Mutating a minibinder against a polymerase beta nucleotidyltransferase domain

The target was a polymerase beta nucleotidyltransferase domain-containing protein from Gammaproteobacteria.

Target sequence: MRVSGKNTPADARLKRACQLAQADEGIAILWLYGSRARGDARPDSDYDFAVAFNDFLTSDPLEARLRPELLALEWQNALALPEGALSVIDINRVPIPLAWNVIQEGSLLFCRDERRLIQEEQRIWSRMELDILPALRQRAGGRRS

Starting binder sequence: QFFKDFEFLREKFSKEELYKLFNSIARRMKKFYRYAKEFGDAGSYEFYRKEREELMKSLAEFLKEQ

Co-folded model of the target and the binder:
């Protein structure tokens, strides 16, 4: 899904976010999600970004945990946003339901690596169908239809 | 562990900045386990709830240093 809305303050900041992602070789994919992606954002709504990073940092879990927060701080400053107005999640280090929401309701803003995008979408859909949806169906069935 | 790793960060951030960073991470972990709970993802729910609890303990110790 492409970024909607031209010539608005939010759209200009989204274009700048794409430029920041393009300039950061460590970022493979950038999504917008949350209210701004759904189209029900207010002017003061947060900017919720999800990122696929090139390096998984499997041998450095502290750095992996901090990286999205540090990126959010950097971008918050670069986009002249107040504290708390911008968040970043690592698509590979969140619960599957949240990752699924990103690819379903979110907007793809930047992609450096199309193979990685396909891999992430396949991973998220597979995990949603195998690990999450059966539990939700069991809960609905338990209510007695 | 968390405490030892964060001593490196103290050279880069003030105590106030580290407090804000810890709180931001804790808020994100709460968001994560709430999503996990809503969709019946018990593994993620317990993982992030425990991780947040450990982080909040580390934050409490951090605050006592002043």
């Amino acid at each position: 899904m492409r970024v909607s809305g031209k010539n608005t303050p939010a759209d200009a900041r989204l274009k700048r976010a794409c430029q920041l992602a393009q300039a950061d070789e460590g970022i493979a994919i950038l999504w917008l999600y949350g209210s701004r992606a759904r189209g029900d954002a207010r002017p003061d709504s947060d900017y919720d970004f999800a990122v696929a990073f090139n390096d998984f940092l499997t041998s450095d879990p502290l750095e992996a945990r901090l990286r999205p927060e540090l990126l959010a701080l950097e971008w918050q400053n670069a986009l002249a946003l107040p504290e708390g107005a911008l968040s970043v999640i690592d698509i590979n280090r969140v619960p599957i339901p949240l990752a699924w929401n990103v690819i379903q309701e979110g907007s793809l803003l930047f992609c450096r690596d199309e193979r990685r995008l396909i891999q992430e979408e396949q991973r998220i859909w597979s995990r949603m169908e195998l690990d999450i949806l059966p539990a939700l169906r069991q809960r609905a069935g338990g209510r007695r239809s | 562990q968390f405490f030892k790793d964060f001593e490196f960060l103290r050279e880069k951030f003030s105590k106030e900045e580290l407090y804000k960073l810890f709180n931001s991470i804790a808020r994100r972990m709460k968001k994560f386990y709430r999503y996990a709970k809503e969709f019946g993802d018990a593994g993620s729910y317990e993982f992030y709830r425990k991780e947040r609890e450990e982080l909040m303990k580390s934050l409490a110790e951090f605050l006592k240093e002043q």

All structures and effects on binding described here were computed rather than measured, and they may be mistaken.

Step 1. The starting binder, the first baseline, was mutated from D to V at position 41, in a loop that rested against the target's I132. Predicted affinity was far lower. The mutant could not be placed reliably on the target, so it had no contacts to interpret. Aspartate often stabilizes turns, and branched valine may have distorted this one.

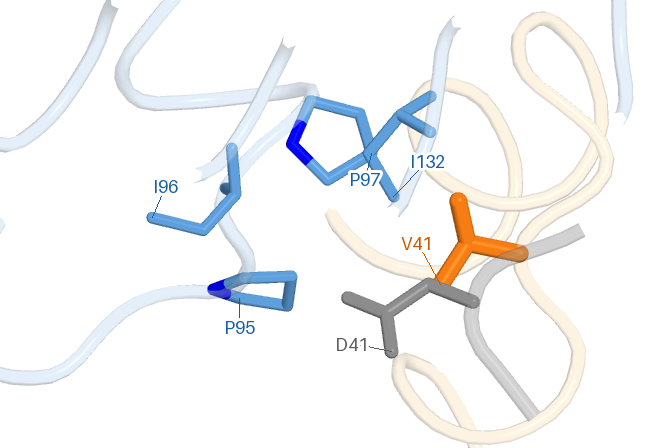
D to V at binder position 41, with the old side chain in gray, the new one in orange and target residues P95, I96, P97 and I132 in blue. Here and below, any dashes link polar atoms that lie close in one sampled model; some don't hold up in repeat predictions, and the text doesn't count them.

Step 2. F to N at position 32 replaced a helix 2 ring that lay against the target's I89, V94, P95 and L98. The mutant was predicted to bind far worse, and its position on the target was uncertain. A small polar amide was probably a poor cover for this hydrophobic patch.

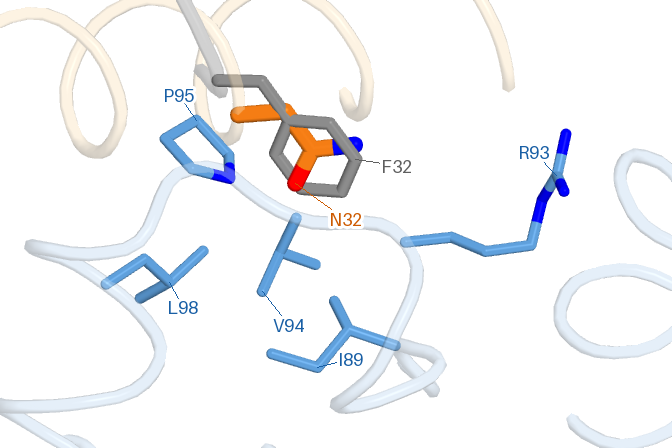
F to N at position 32, overlaid on the baseline pose, with target I89, V94, P95 and L98.

Step 3. The same ring, on the same patch, was next mutated from F to R at position 32. This scored far below the baseline and gave no dependable complex. Arginine offered length but brought a charge, suggesting that the site needed nonpolar character as well as size.

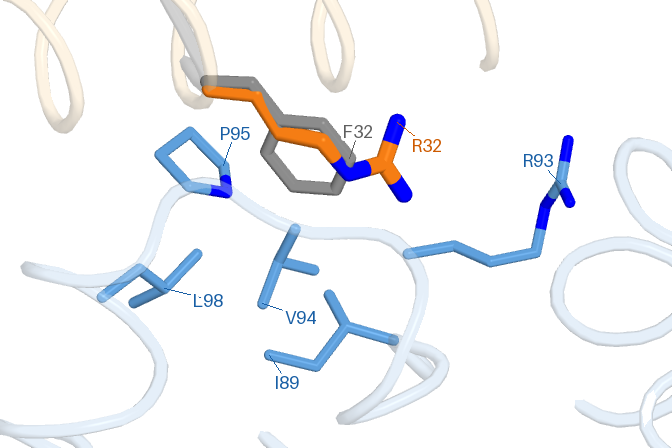
F to R at position 32, overlaid on the baseline pose, with target I89, R93, V94, P95 and L98.

Step 4. L to K at position 21 changed a helix 2 residue that touched the target's E69. The mutation was predicted to impair binding severely, and no clear binding mode emerged. Although lysine could in principle pair with glutamate, leucine's nonpolar packing apparently mattered more.

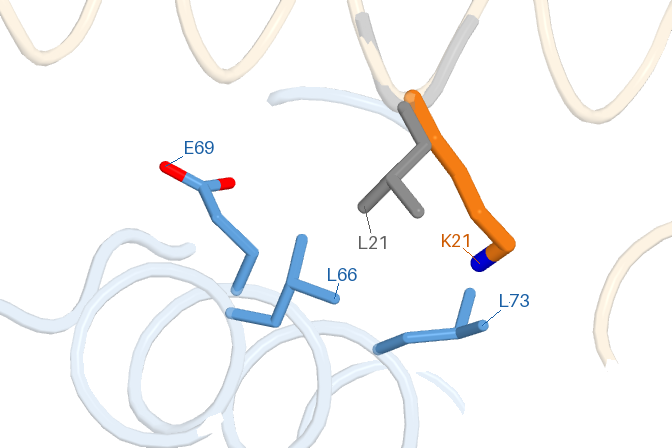
L to K at position 21, superimposed on the baseline pose, with target L66, E69 and L73.

Step 5. K to V at position 20, in helix 2, removed a lysine that lay along the target's E83 and formed a salt bridge with it. Predicted affinity was much lower. With no trustworthy complex, the cause remained open: the lost charge pair and valine's weak helix preference were both plausible.

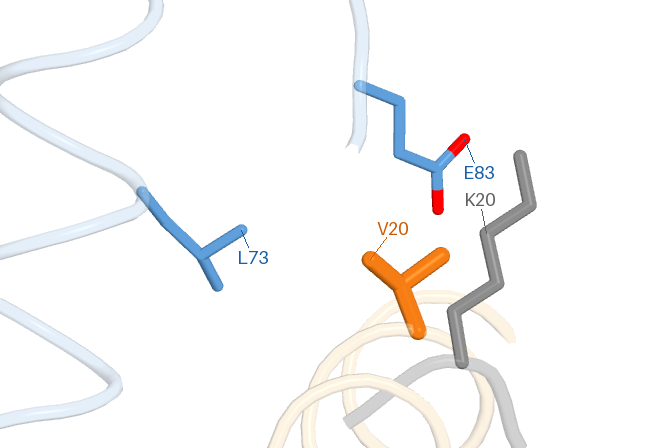
K to V at position 20, with target L73 and E83.

Step 6. A to I at position 36 enlarged a helix 2 side chain facing the target's P95. The mutant scored below the baseline. I36 still touched P95, but binder S44 lost its contact with that proline, and binder K20 no longer packed against target E83. The extra bulk may have crowded a snug site.

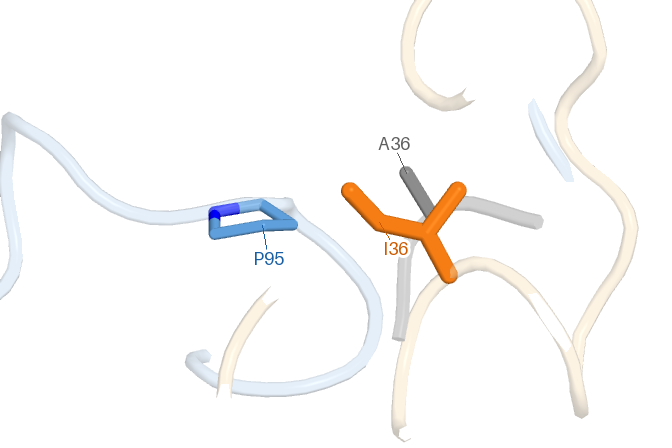
A to I at position 36, with target P95.

Step 7. R to S at position 28 shortened a helix 2 residue that had leaned on the target's E69, formed a salt bridge with it and hydrogen-bonded to the backbone of V88. The mutant was predicted to bind far better and became the baseline. S28 hydrogen-bonded to E69, while binder L21 and K31 gained contacts with target L73 and L98, respectively. Removing the bulky arginine probably let the helix settle more closely, outweighing the lost salt bridge.

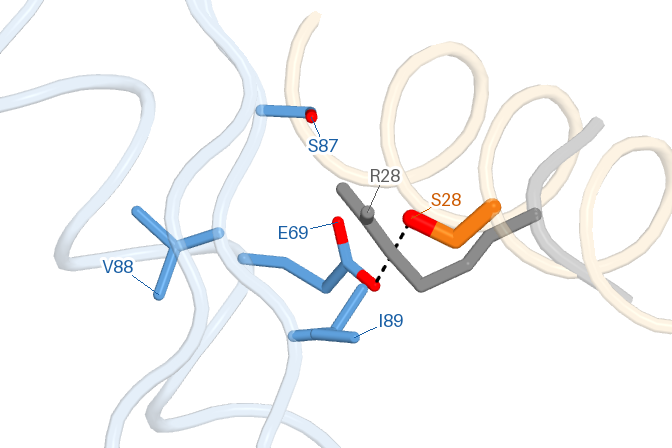
R to S at position 28, with target E69, S87, V88 and I89.

Step 8. Y to F at position 45 took the hydroxyl from a helix 3 residue with no consistent target contact. This was predicted to impair binding and was not kept. F45 reached the target's P95 and P97, but binder K31 lost its hydrogen bond to target Y33 and its contact with L98. The local gain may have come at the expense of the fit along helix 2.

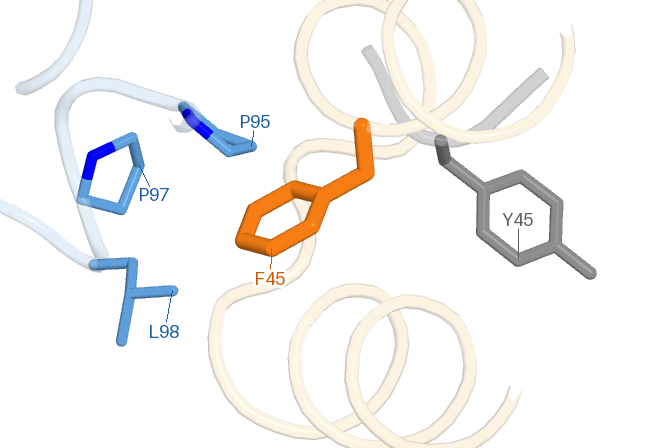
Y to F at position 45, with target P95, P97 and L98.

Step 9. F to Y at position 2 added a hydroxyl to a helix 1 ring resting on the target's L62 and R65. Predicted affinity was lower. Y2 retained R65 but lost L62, perhaps because the more polar ring sat less comfortably beside leucine.

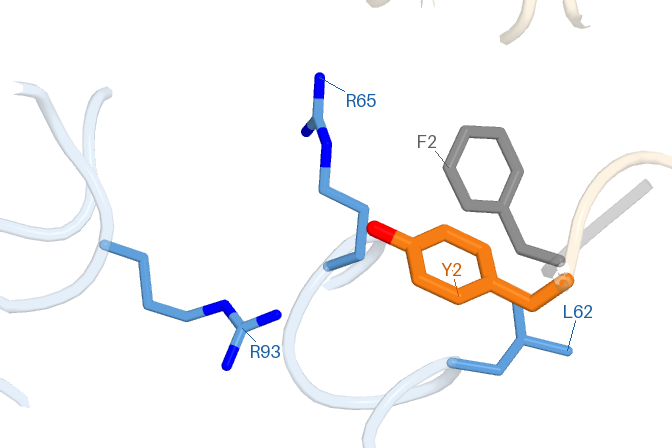
F to Y at position 2, with target L62, R65 and R93.

Step 10. L to D at position 21 replaced a leucine that by now touched the target's L66, E69, L70 and L73. The design scored far below the baseline, with no convincing placement on the target. Aspartate would have put a negative charge among leucines and beside a glutamate. Together with step 4, this suggested that neither charge could substitute for hydrophobic packing here.

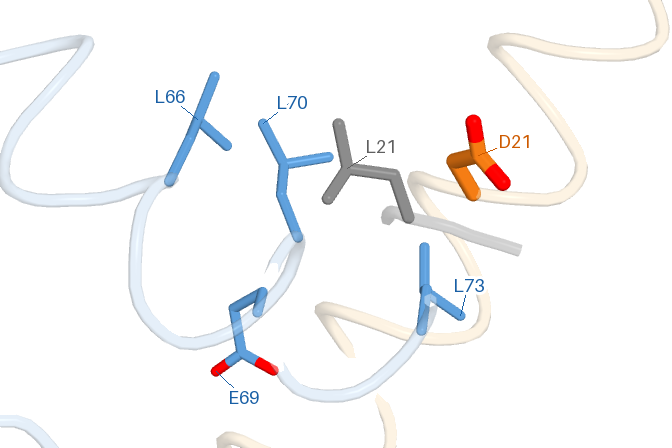
L to D at position 21, with target L66, E69, L70 and L73.

Step 11. M to L at position 56 altered a helix 3 residue that made no lasting contact with the target. The mutation was predicted to improve binding and joined S28 in the baseline. L56 also stayed off the target. Elsewhere, binder F6 gained contact with target L62, and binder K20 and N23 with E83, while the hydrogen bond from S28 to E69 was among the losses. No direct contact explained the result, though leucine may have adjusted the packing of the binder's own helices.

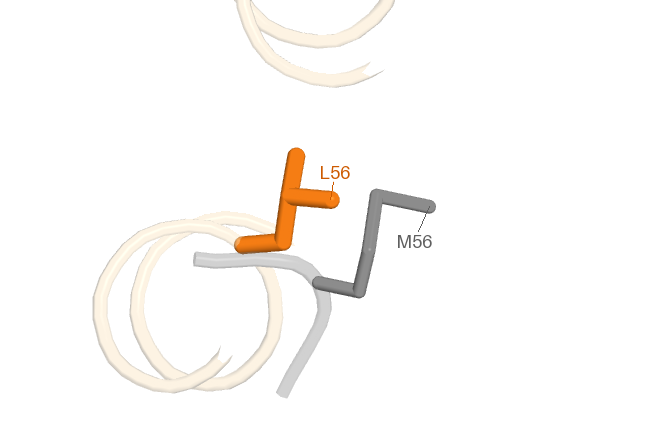
M to L at position 56, with the old binder overlaid on the new pose and no target residue near enough to draw.

Step 12. G to E at position 43 added a charged side chain at a helix 3 site with no regular target contact. Predicted affinity was about unchanged, and the baseline kept glycine. E43 did not engage the target either and probably faced solvent, where a charge costs little.

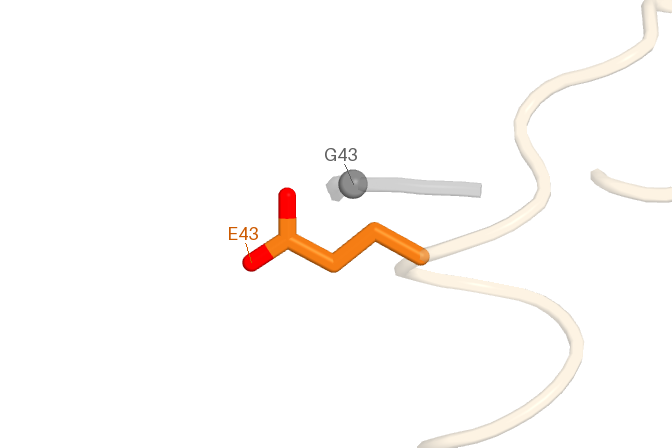
G to E at position 43, with no target residue close enough to show.

Step 13. Y to V at position 48 replaced a helix 3 tyrosine that covered the target's R93, V94 and P95 and hydrogen-bonded to the backbone of N92. The mutant was predicted to bind much worse. V48 held none of these contacts, most likely because it was too short to reach the loop.

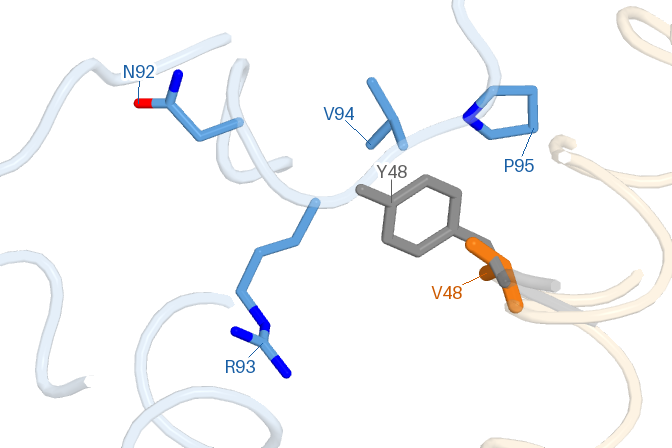
Y to V at position 48, with target N92, R93, V94 and P95.

Step 14. Y to F at position 45 was tried on the current baseline, where the tyrosine now touched the target's P95. The mutant scored below that baseline. F45 spread over P95, P97 and L98, but binder K31 let go of target Y33 and formed a salt bridge with D46. As in step 8, added hydrophobic contact seemed not to repay the disturbance around K31.

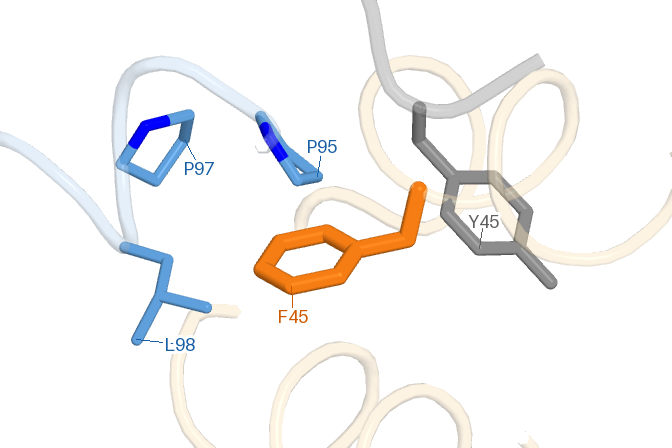
Y to F at position 45, beside target P95, P97 and L98.

Step 15. R to L at position 52, in helix 3, replaced an arginine that made a salt bridge with the target's E69 and a hydrogen bond to the backbone of R65. Predicted affinity was lower. L52 had no stable target contact, presumably because it lacked arginine's reach, charge and hydrogen-bond donors.

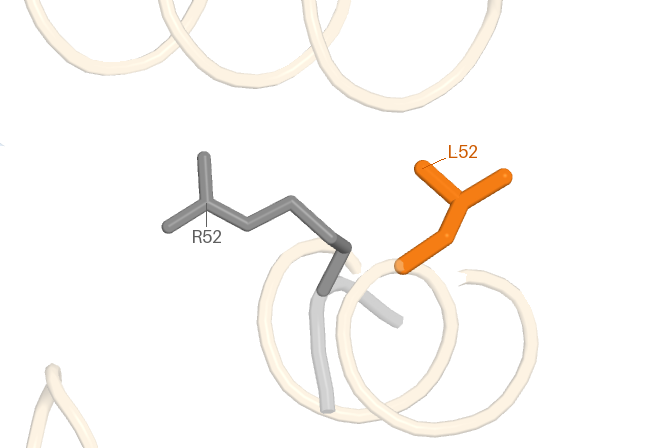
R to L at position 52, with the old binder overlaid on the new pose and no target residue within drawing range.

Step 16. S to Q at position 24 lengthened a helix 2 residue that hydrogen-bonded to the target's E69. This was predicted to impair binding greatly. Q24 kept the bond and added packing against E69 and L73, but the binder shifted, and its N23 and K31 lost their hydrogen bonds to target E83 and Y33. Glutamine was probably too large for the available gap.

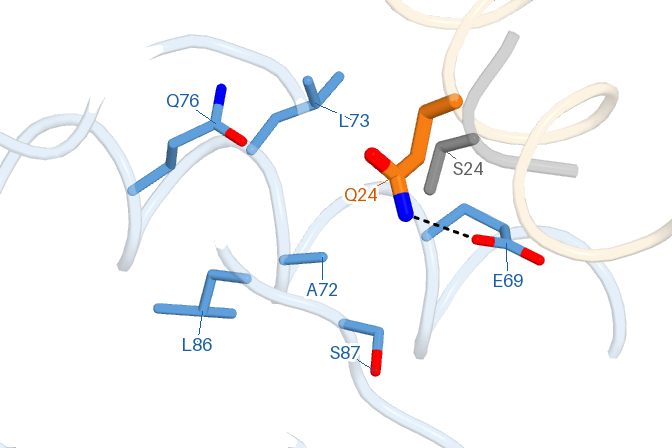
S to Q at position 24, with target E69, A72, L73, Q76, L86 and S87.

Step 17. Y to H at position 48 exchanged the ring lying along the target's N92 to P95 for a smaller one. The mutant scored about level with the baseline, which kept tyrosine. H48 still covered R93, V94 and P95, and it hydrogen-bonded to the backbone of R93 and V94 instead of N92. Set beside step 13, this suggested that a flat ring able to bond to the backbone was what counted.

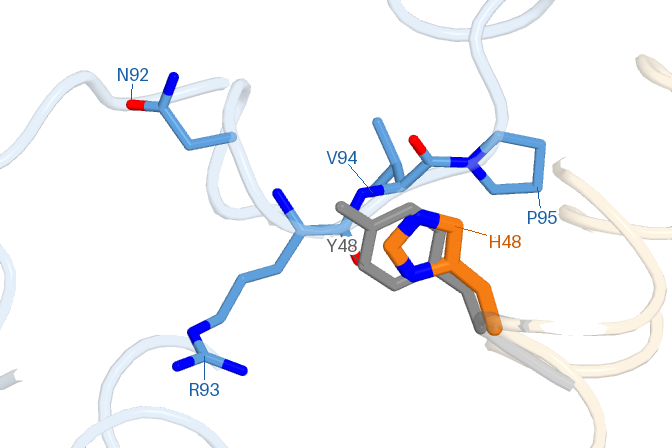
Y to H at position 48, with target N92, R93, V94 and P95.

Step 18. S to G at position 28 removed a side chain that by now only grazed the target's E69. Predicted affinity was far lower. G28 made no persistent contact, and binder K31, S44 and Y45 lost interactions with target L98, I96 and P95, respectively. Glycine may have loosened helix 2 or left a cavity, whereas serine was small without being so flexible.

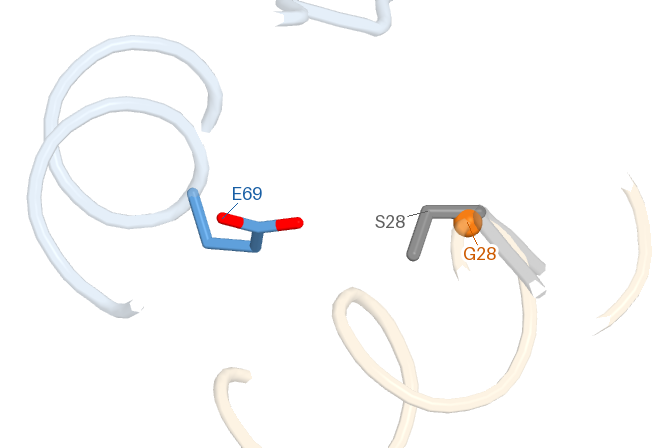
S to G at position 28, with target E69.

The best design overall was the baseline from step 11, carrying R to S at position 28 and M to L at position 56. It was predicted to bind far better than the starting binder, and its interface was modelled with confidence.

Final binder sequence: QFFKDFEFLREKFSKEELYKLFNSIARSMKKFYRYAKEFGDAGSYEFYRKEREELLKSLAEFLKEQ

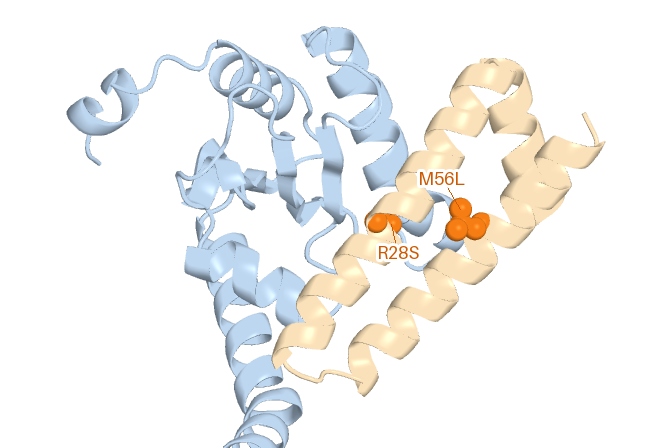
The whole final complex, with the target in pale blue, the binder in pale orange and the mutated side chains S28 and L56 as orange spheres.

Taken together, the predictions favored hydrophobic side chains on two parts of the target. Binder F32 covered V94, P95 and L98, while binder L21 and F2 met the leucine-rich helix running from L62 to L73. Polar or charged replacements at 21 and 32 were heavily disfavored, and even an added hydroxyl at 2 was unfavorable. Binder F39 also lay against target P97, W100, M128, I132 and L136, but was never mutated.

Around these anchors, the predictions favored a hydrogen-bonding ring, Y or H, at binder position 48, and arginine at 52 to pair with target E69. They preferred D41 and K20 to valine, tyrosine to phenylalanine at 45, and leucine to methionine at 56, away from the interface. Along helix 2 they favored small residues, with serine at 24 and 28 and alanine at 36. Larger side chains at those positions, even ones offering extra contacts, were changes to avoid, as was glycine at 28.